Mutating a minibinder against an ASCH domain protein

The target is an ASCH domain-containing protein from Bacillota.

Target sequence: MESTVKVLSLKEPWASLIAFGPKRIETRSWRTRYRGPLYIHASAARPSRSDPHIRELSELLPGREPACGLILCRCLLTGCVPMDEEFLSSMTDPTERLCGEYAPGRFAWLLGDVQVLSEPVPAKGRLGIWTFTLPDSQL

Starting binder sequence: NNKEELLKQIRQIKARIKYLAKKFKNKKIRKKKKKEAKELIKQVKQQIKAGEDLEEILGMLREFLEELKEMLRRHN

Every structure and binding outcome here is a prediction from a computed model of the interface, not a measurement.

1. What happens when Glu55, in the starting binder's third helix, is mutated to Gly? Result: Predicted affinity decreases. Glu55 forms a salt bridge with target Arg31, whereas the mutant cannot be placed reliably on the target. Glycine removes the negative charge and also tends to destabilize helices, so either effect could contribute. The starting design remains the current lead.

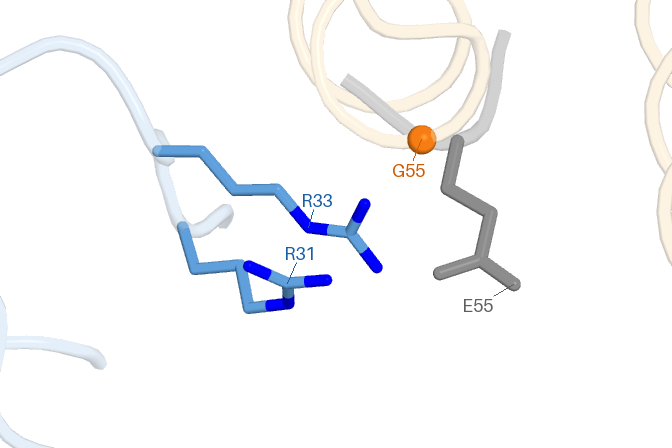
Binder Glu55 to Gly is shown near target Arg31 and Arg33, with the old side chain in gray, the new residue in orange and the target's residues in blue. The close-ups each come from a single predicted structure, whose polar contacts are dashed; the text goes by what most predictions agree on, which may be fewer bonds.

2. How does Leu40 to Ile, in the binder's second helix, affect binding? Result: The mutation is predicted to boost binding. Both side chains rest against target Leu127, so the contact stays hydrophobic while its shape changes. Elsewhere, binder Glu63 gains a salt bridge with target Arg28, which may reflect a small shift in how the binder sits. This mutant becomes the current lead.

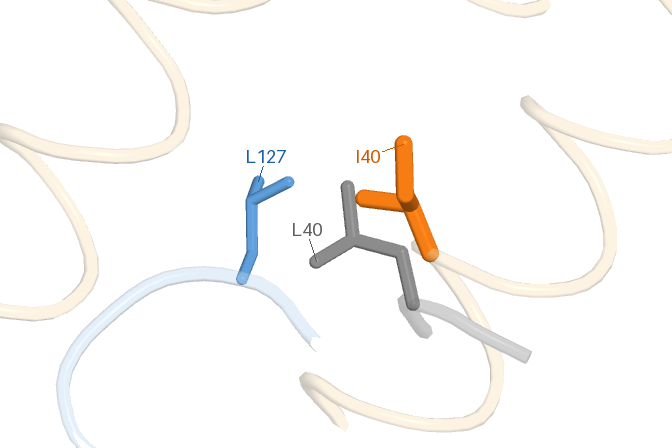
Binder Leu40 to Ile is shown with target Leu127.

3. What does Glu56 to Leu do in the binder's third helix? Result: Predicted affinity decreases sharply. Glu56 lies against target Trp30 and Thr32 and forms a hydrogen bond with Thr32. With leucine, no dependable binding arrangement emerges. Its side chain offers hydrophobic surface but cannot accept a hydrogen bond, which suggests that the polar end of glutamate matters here. The mutation is dropped.

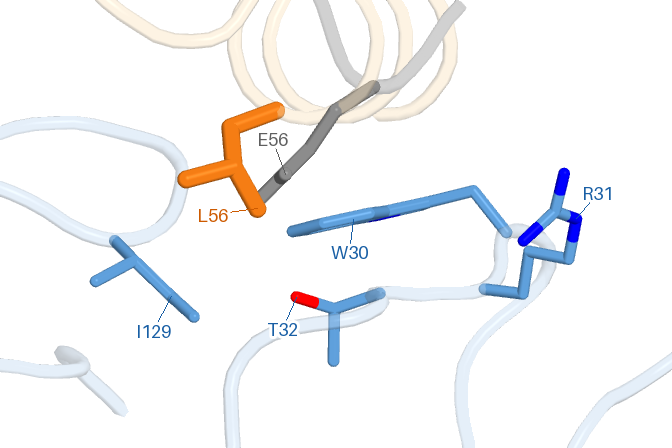
Binder Glu56 to Leu appears with target Trp30, Arg31, Thr32 and Ile129.

4. At the same binder position, what is the effect of Glu56 to Tyr? Result: This mutation is predicted to diminish binding greatly. The mutant's placement is uncertain, so no new contacts can be assigned. Tyrosine can form hydrogen bonds, but its bulky, uncharged ring probably cannot reproduce the fit of glutamate beside target Trp30 and Thr32. The current lead keeps Glu56.

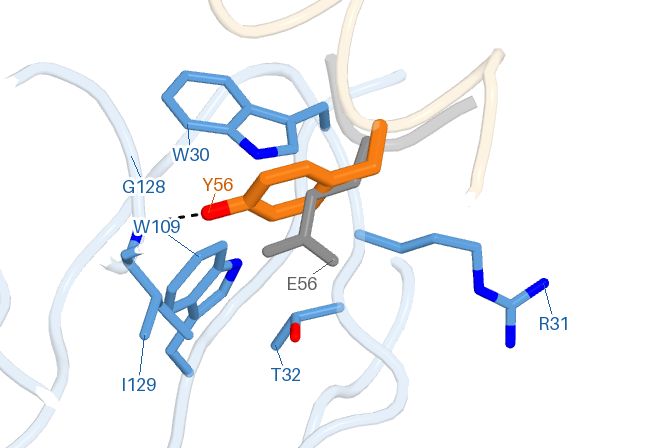
Binder Glu56 to Tyr is drawn among target Trp30, Arg31, Thr32, Trp109, Gly128 and Ile129.

5. What follows from Gln47 to Lys in the binder's second helix? Result: Predicted affinity increases. Gln47 only grazes target Leu127 and Ile129, whereas lysine forms hydrogen bonds to the backbone of both loop residues and lies along Leu127. Its long chain and terminal amino group seem well suited to reaching backbone carbonyls. Binder Met60 also regains a contact with target Gly128, while binder Glu39 loses its salt bridge with target Lys124. Lys47 joins Ile40 in the current lead.

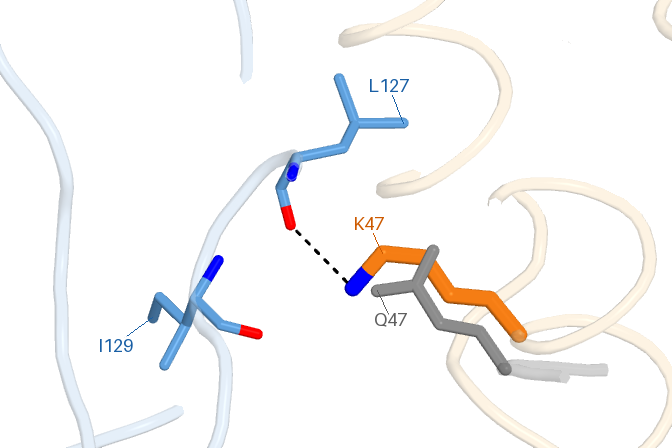
Binder Gln47 to Lys is shown beside target Leu127 and Ile129.

6. How does the binder fare with both Val44 to Asp in its second helix and Glu63 to Asn in its third? Result: There is a large decrease in predicted affinity. Val44 brushes target Leu127, but Asp44 has no lasting contact. Asn63 gives up the hydrogen bond from Glu63 to target Trp30 and only skims target Ser29. Binder Lys47 stops resting against Leu127, although the bridge from binder Glu39 to target Lys124 returns. A charge near a hydrophobic residue and a lost hydrogen bond are both plausible costs, and their effects cannot be separated. Neither mutation is kept.

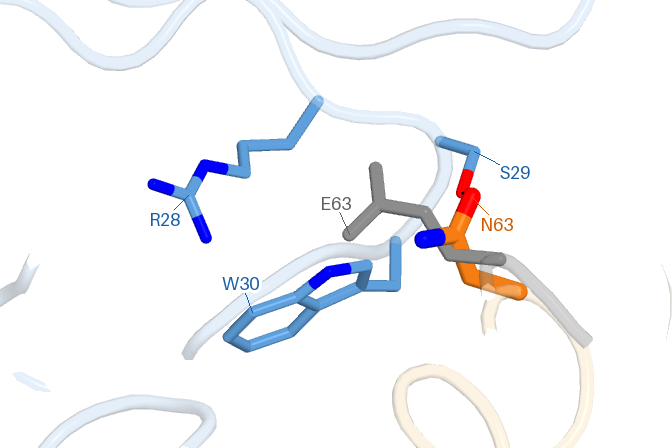
Binder Glu63 to Asn appears with target Arg28, Ser29 and Trp30.

7. What is the effect of Gln43 to Met in the binder's second helix? Result: Predicted affinity decreases steeply. Gln43 sits against target Arg126 and forms a hydrogen bond to the backbone of target Leu127. Methionine touches both residues but loses that bond, and binder Lys47 loses its own hydrogen bond and packing with Leu127. The glutamine amide may therefore help align the helix with this loop. Gln43 stays.

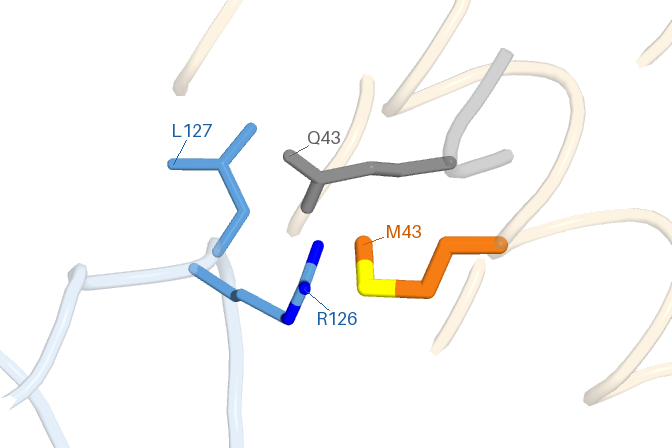
Binder Gln43 to Met is drawn with target Arg126 and Leu127.

8. One turn along that helix, what does Gln46 to Leu do? Result: The mutation is predicted to diminish binding. Gln46 forms a hydrogen bond with target Arg126, while leucine finds no consistent partner on the target. The salt bridge between binder Glu55 and target Arg31 also disappears. A hydrogen bond acceptor appears to suit the neighboring arginine better than a hydrocarbon does. The current lead is unchanged.

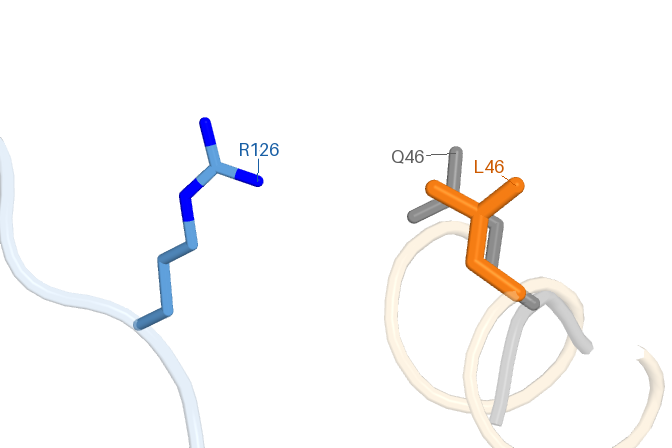
Binder Gln46 to Leu is shown with target Arg126.

9. What happens with Lys47 to Glu in the binder's second helix? Result: Predicted affinity decreases by a wide margin. The hydrogen bonds to the backbone of target Leu127 and Ile129 vanish, along with the packing against Leu127, and glutamate makes no stable contact in their place. A likely reason is that a carboxylate cannot donate hydrogen bonds to carbonyl oxygens. Lys47 is retained.

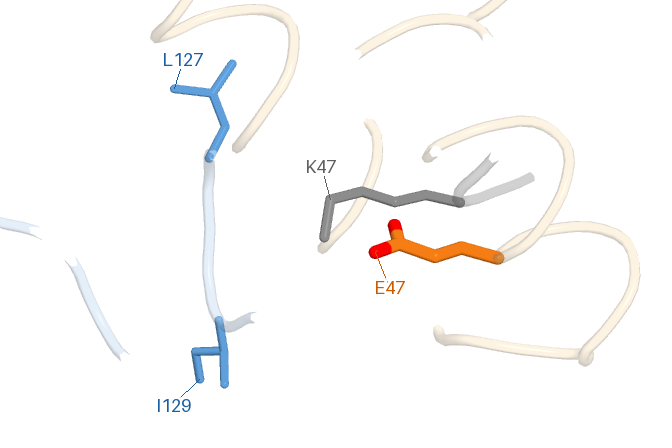
Binder Lys47 to Glu appears beside target Leu127 and Ile129.

10. How does Gln43 to Thr, also in the second helix, affect binding? Result: It is predicted to diminish binding. Threonine makes only glancing contact with target Arg126 and lacks glutamine's hydrogen bond to target Leu127. Binder Lys47 again loses its hold on Leu127, although binder Glu39 recovers the bridge to target Lys124. Threonine is polar but probably too short to reach the loop's backbone. The mutant is set aside.

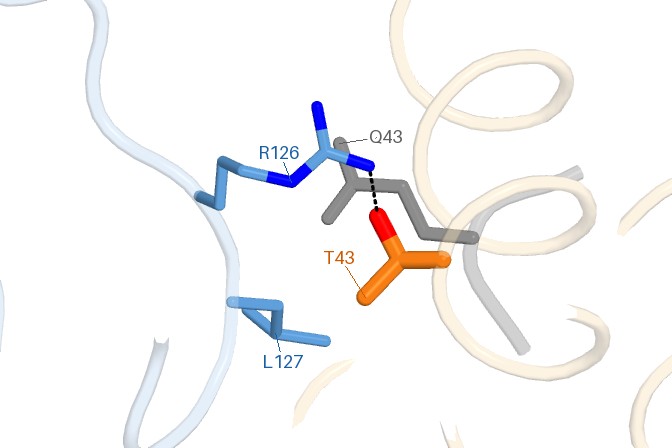
Binder Gln43 to Thr is shown near target Arg126 and Leu127.

11. What comes of pairing Lys47 to Ile in the binder's second helix with Met60 to Ile in its third? Result: Together they are predicted to diminish binding severely. In the current lead, Lys47 bonds to the target backbone and Met60 nestles against target Trp30, Leu127 and Gly128. The mutant has no trustworthy modeled position. Isoleucine cannot supply lysine's hydrogen bonds, and its branched shape may fit poorly at position 60, but neither mutation can be blamed alone. Both are discarded.

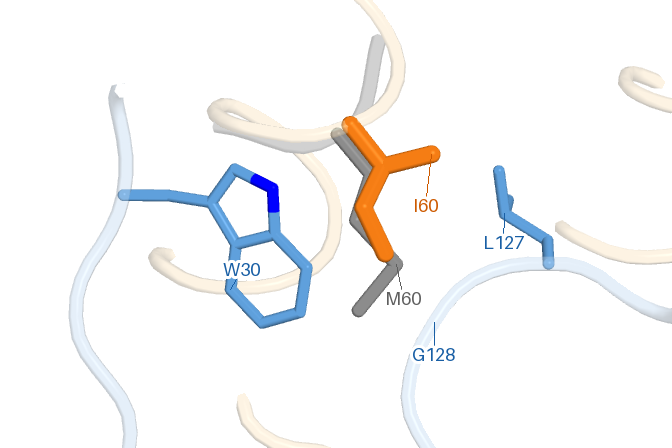
Binder Met60 to Ile is laid onto the earlier design's pose, with target Trp30, Leu127 and Gly128.

12. What does Phe64 to Tyr do in the binder's third helix? Result: Predicted affinity increases. Phe64 lies against target Leu127 in the starting design but has no persistent target contact in the current lead. Tyrosine keeps the aromatic ring, adds a hydroxyl group and touches Leu127 only lightly. That contact does little to explain the gain. Tyr64 is carried forward with Ile40 and Lys47.

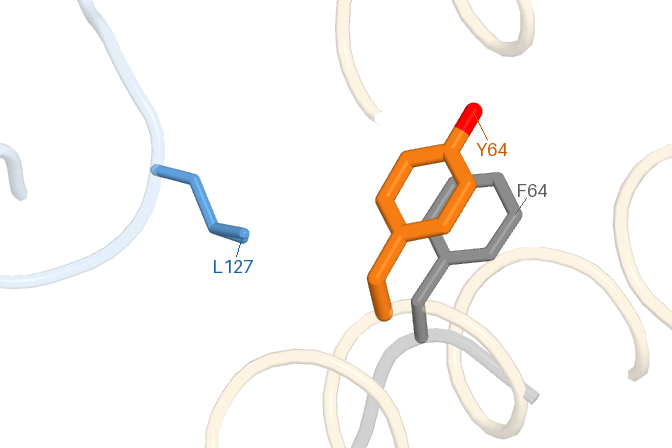
Binder Phe64 to Tyr is drawn with target Leu127.

13. What is the effect of Gln43 to Val in the binder's second helix? Result: The mutant's predicted affinity decreases. Short, nonpolar valine keeps neither the packing with target Arg126 nor the hydrogen bond to target Leu127. Binder Gln46 also loses its bond to Arg126, and binder Lys47 its bond and packing with Leu127. As with methionine and threonine, the losses spread to neighbors, suggesting that Gln43 supports the whole group. The current lead stands.

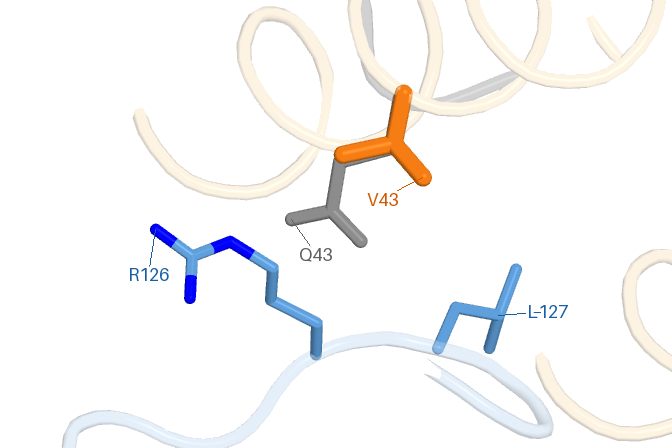
Binder Gln43 to Val appears with target Arg126 and Leu127.

14. How does the binder respond to Glu56 to Ile in its third helix? Result: Predicted affinity decreases greatly. Isoleucine still meets target Trp30 but loses both the packing and the hydrogen bond with target Thr32. Binder Ile40 no longer rests on target Leu127, and binder Lys47 loses its bond to target Ile129, though binder Glu63 gains one to the backbone of target Ser29. Together with the leucine and tyrosine mutants, this suggests that hydrophobic bulk cannot replace the carboxylate. Glu56 stays.

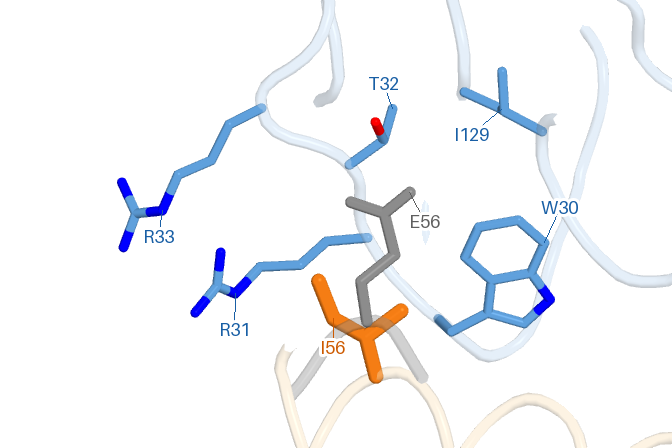
Binder Glu56 to Ile is shown among target Trp30, Arg31, Thr32, Arg33 and Ile129.

15. What happens when Met60 to Gln and Glu70 to Ala are combined in the binder's third helix? Result: The pair is predicted to boost binding. Gln60 fits against target Trp30, Leu127 and Gly128 as methionine does, and position 70 has no regular target contact before or after. Glutamine has a similar reach to methionine and alanine favors helices, but the contacts do not reveal which mutation helps. Both enter the current lead.

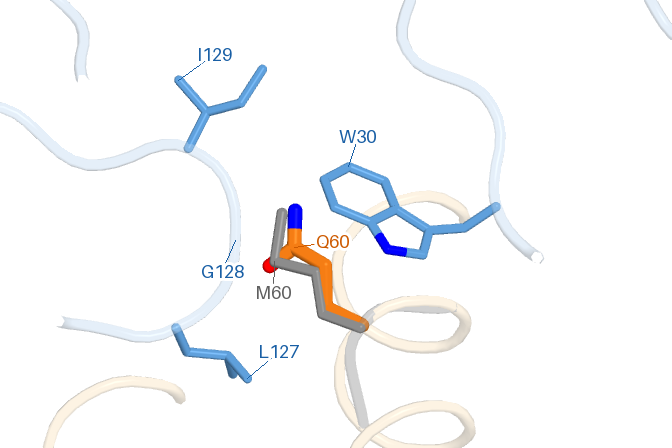
Binder Met60 to Gln is drawn with target Trp30, Leu127, Gly128 and Ile129.

16. What does Glu63 to Asp do in the same helix? Result: Predicted affinity decreases. Glu63 forms a salt bridge with Arg28, on a target strand, and both bonds to and leans against target Trp30. Aspartate forms hydrogen bonds with target Ser29 and Trp30 but loses the bridge and the packing, probably because it is one carbon shorter. Binder Glu56 gains contact with target Arg31 but loses its bond to target Thr32, and binder Lys47 loses its bond to target Ile129. Glu63 is kept.

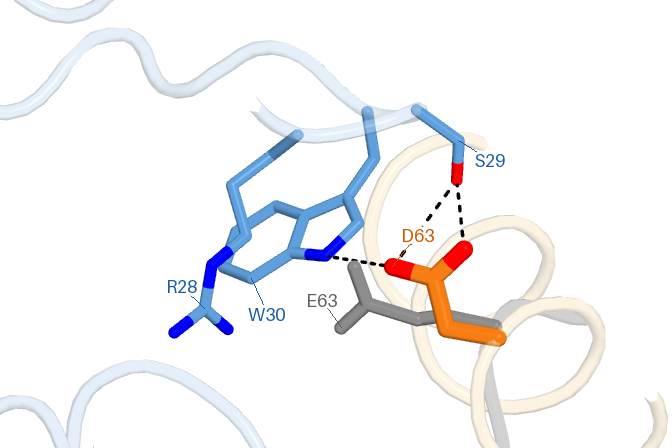
Binder Glu63 to Asp is shown beside target Arg28, Ser29 and Trp30.

The best design overall is mutant 15, whose predicted affinity is far higher than that of the starting binder and whose interface is modeled with confidence. It carries Leu40 to Ile, Gln47 to Lys, Met60 to Gln, Phe64 to Tyr and Glu70 to Ala.

Final binder sequence: NNKEELLKQIRQIKARIKYLAKKFKNKKIRKKKKKEAKEIIKQVKQKIKAGEDLEEILGQLREYLEELKAMLRRHN

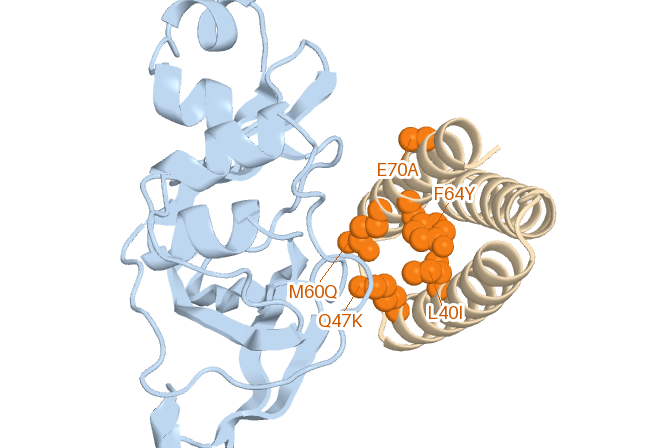
The whole final complex is shown with the target in pale blue, the binder in pale orange and the side chains that differ from the start as orange spheres.

For this target, the predictions favor a binder that engages two loops, largely through long polar side chains. Along the target loop from Arg126 to Ile129, they favor hydrophobic Ile40 against Leu127, the Gln46 amide at Arg126, and Gln43 and Lys47 as hydrogen bond partners for the backbone. Around target Trp30, they favor two binder glutamates, with Glu56 bonding to Thr32 and Glu63 reaching Arg28 on the adjoining strand. Binder position 60 spans both loops with a flexible side chain, either methionine or the glutamine that arrives together with Ala70. Tyrosine is preferred to phenylalanine at 64 and glutamate to glycine at 55, although neither is a main contact in the final interface.

The predictions argue against hydrophobic or aromatic replacements at binder position 56, leucine at 46, a negative charge at 47, loss of the amide at 43 and a shorter side chain at 63.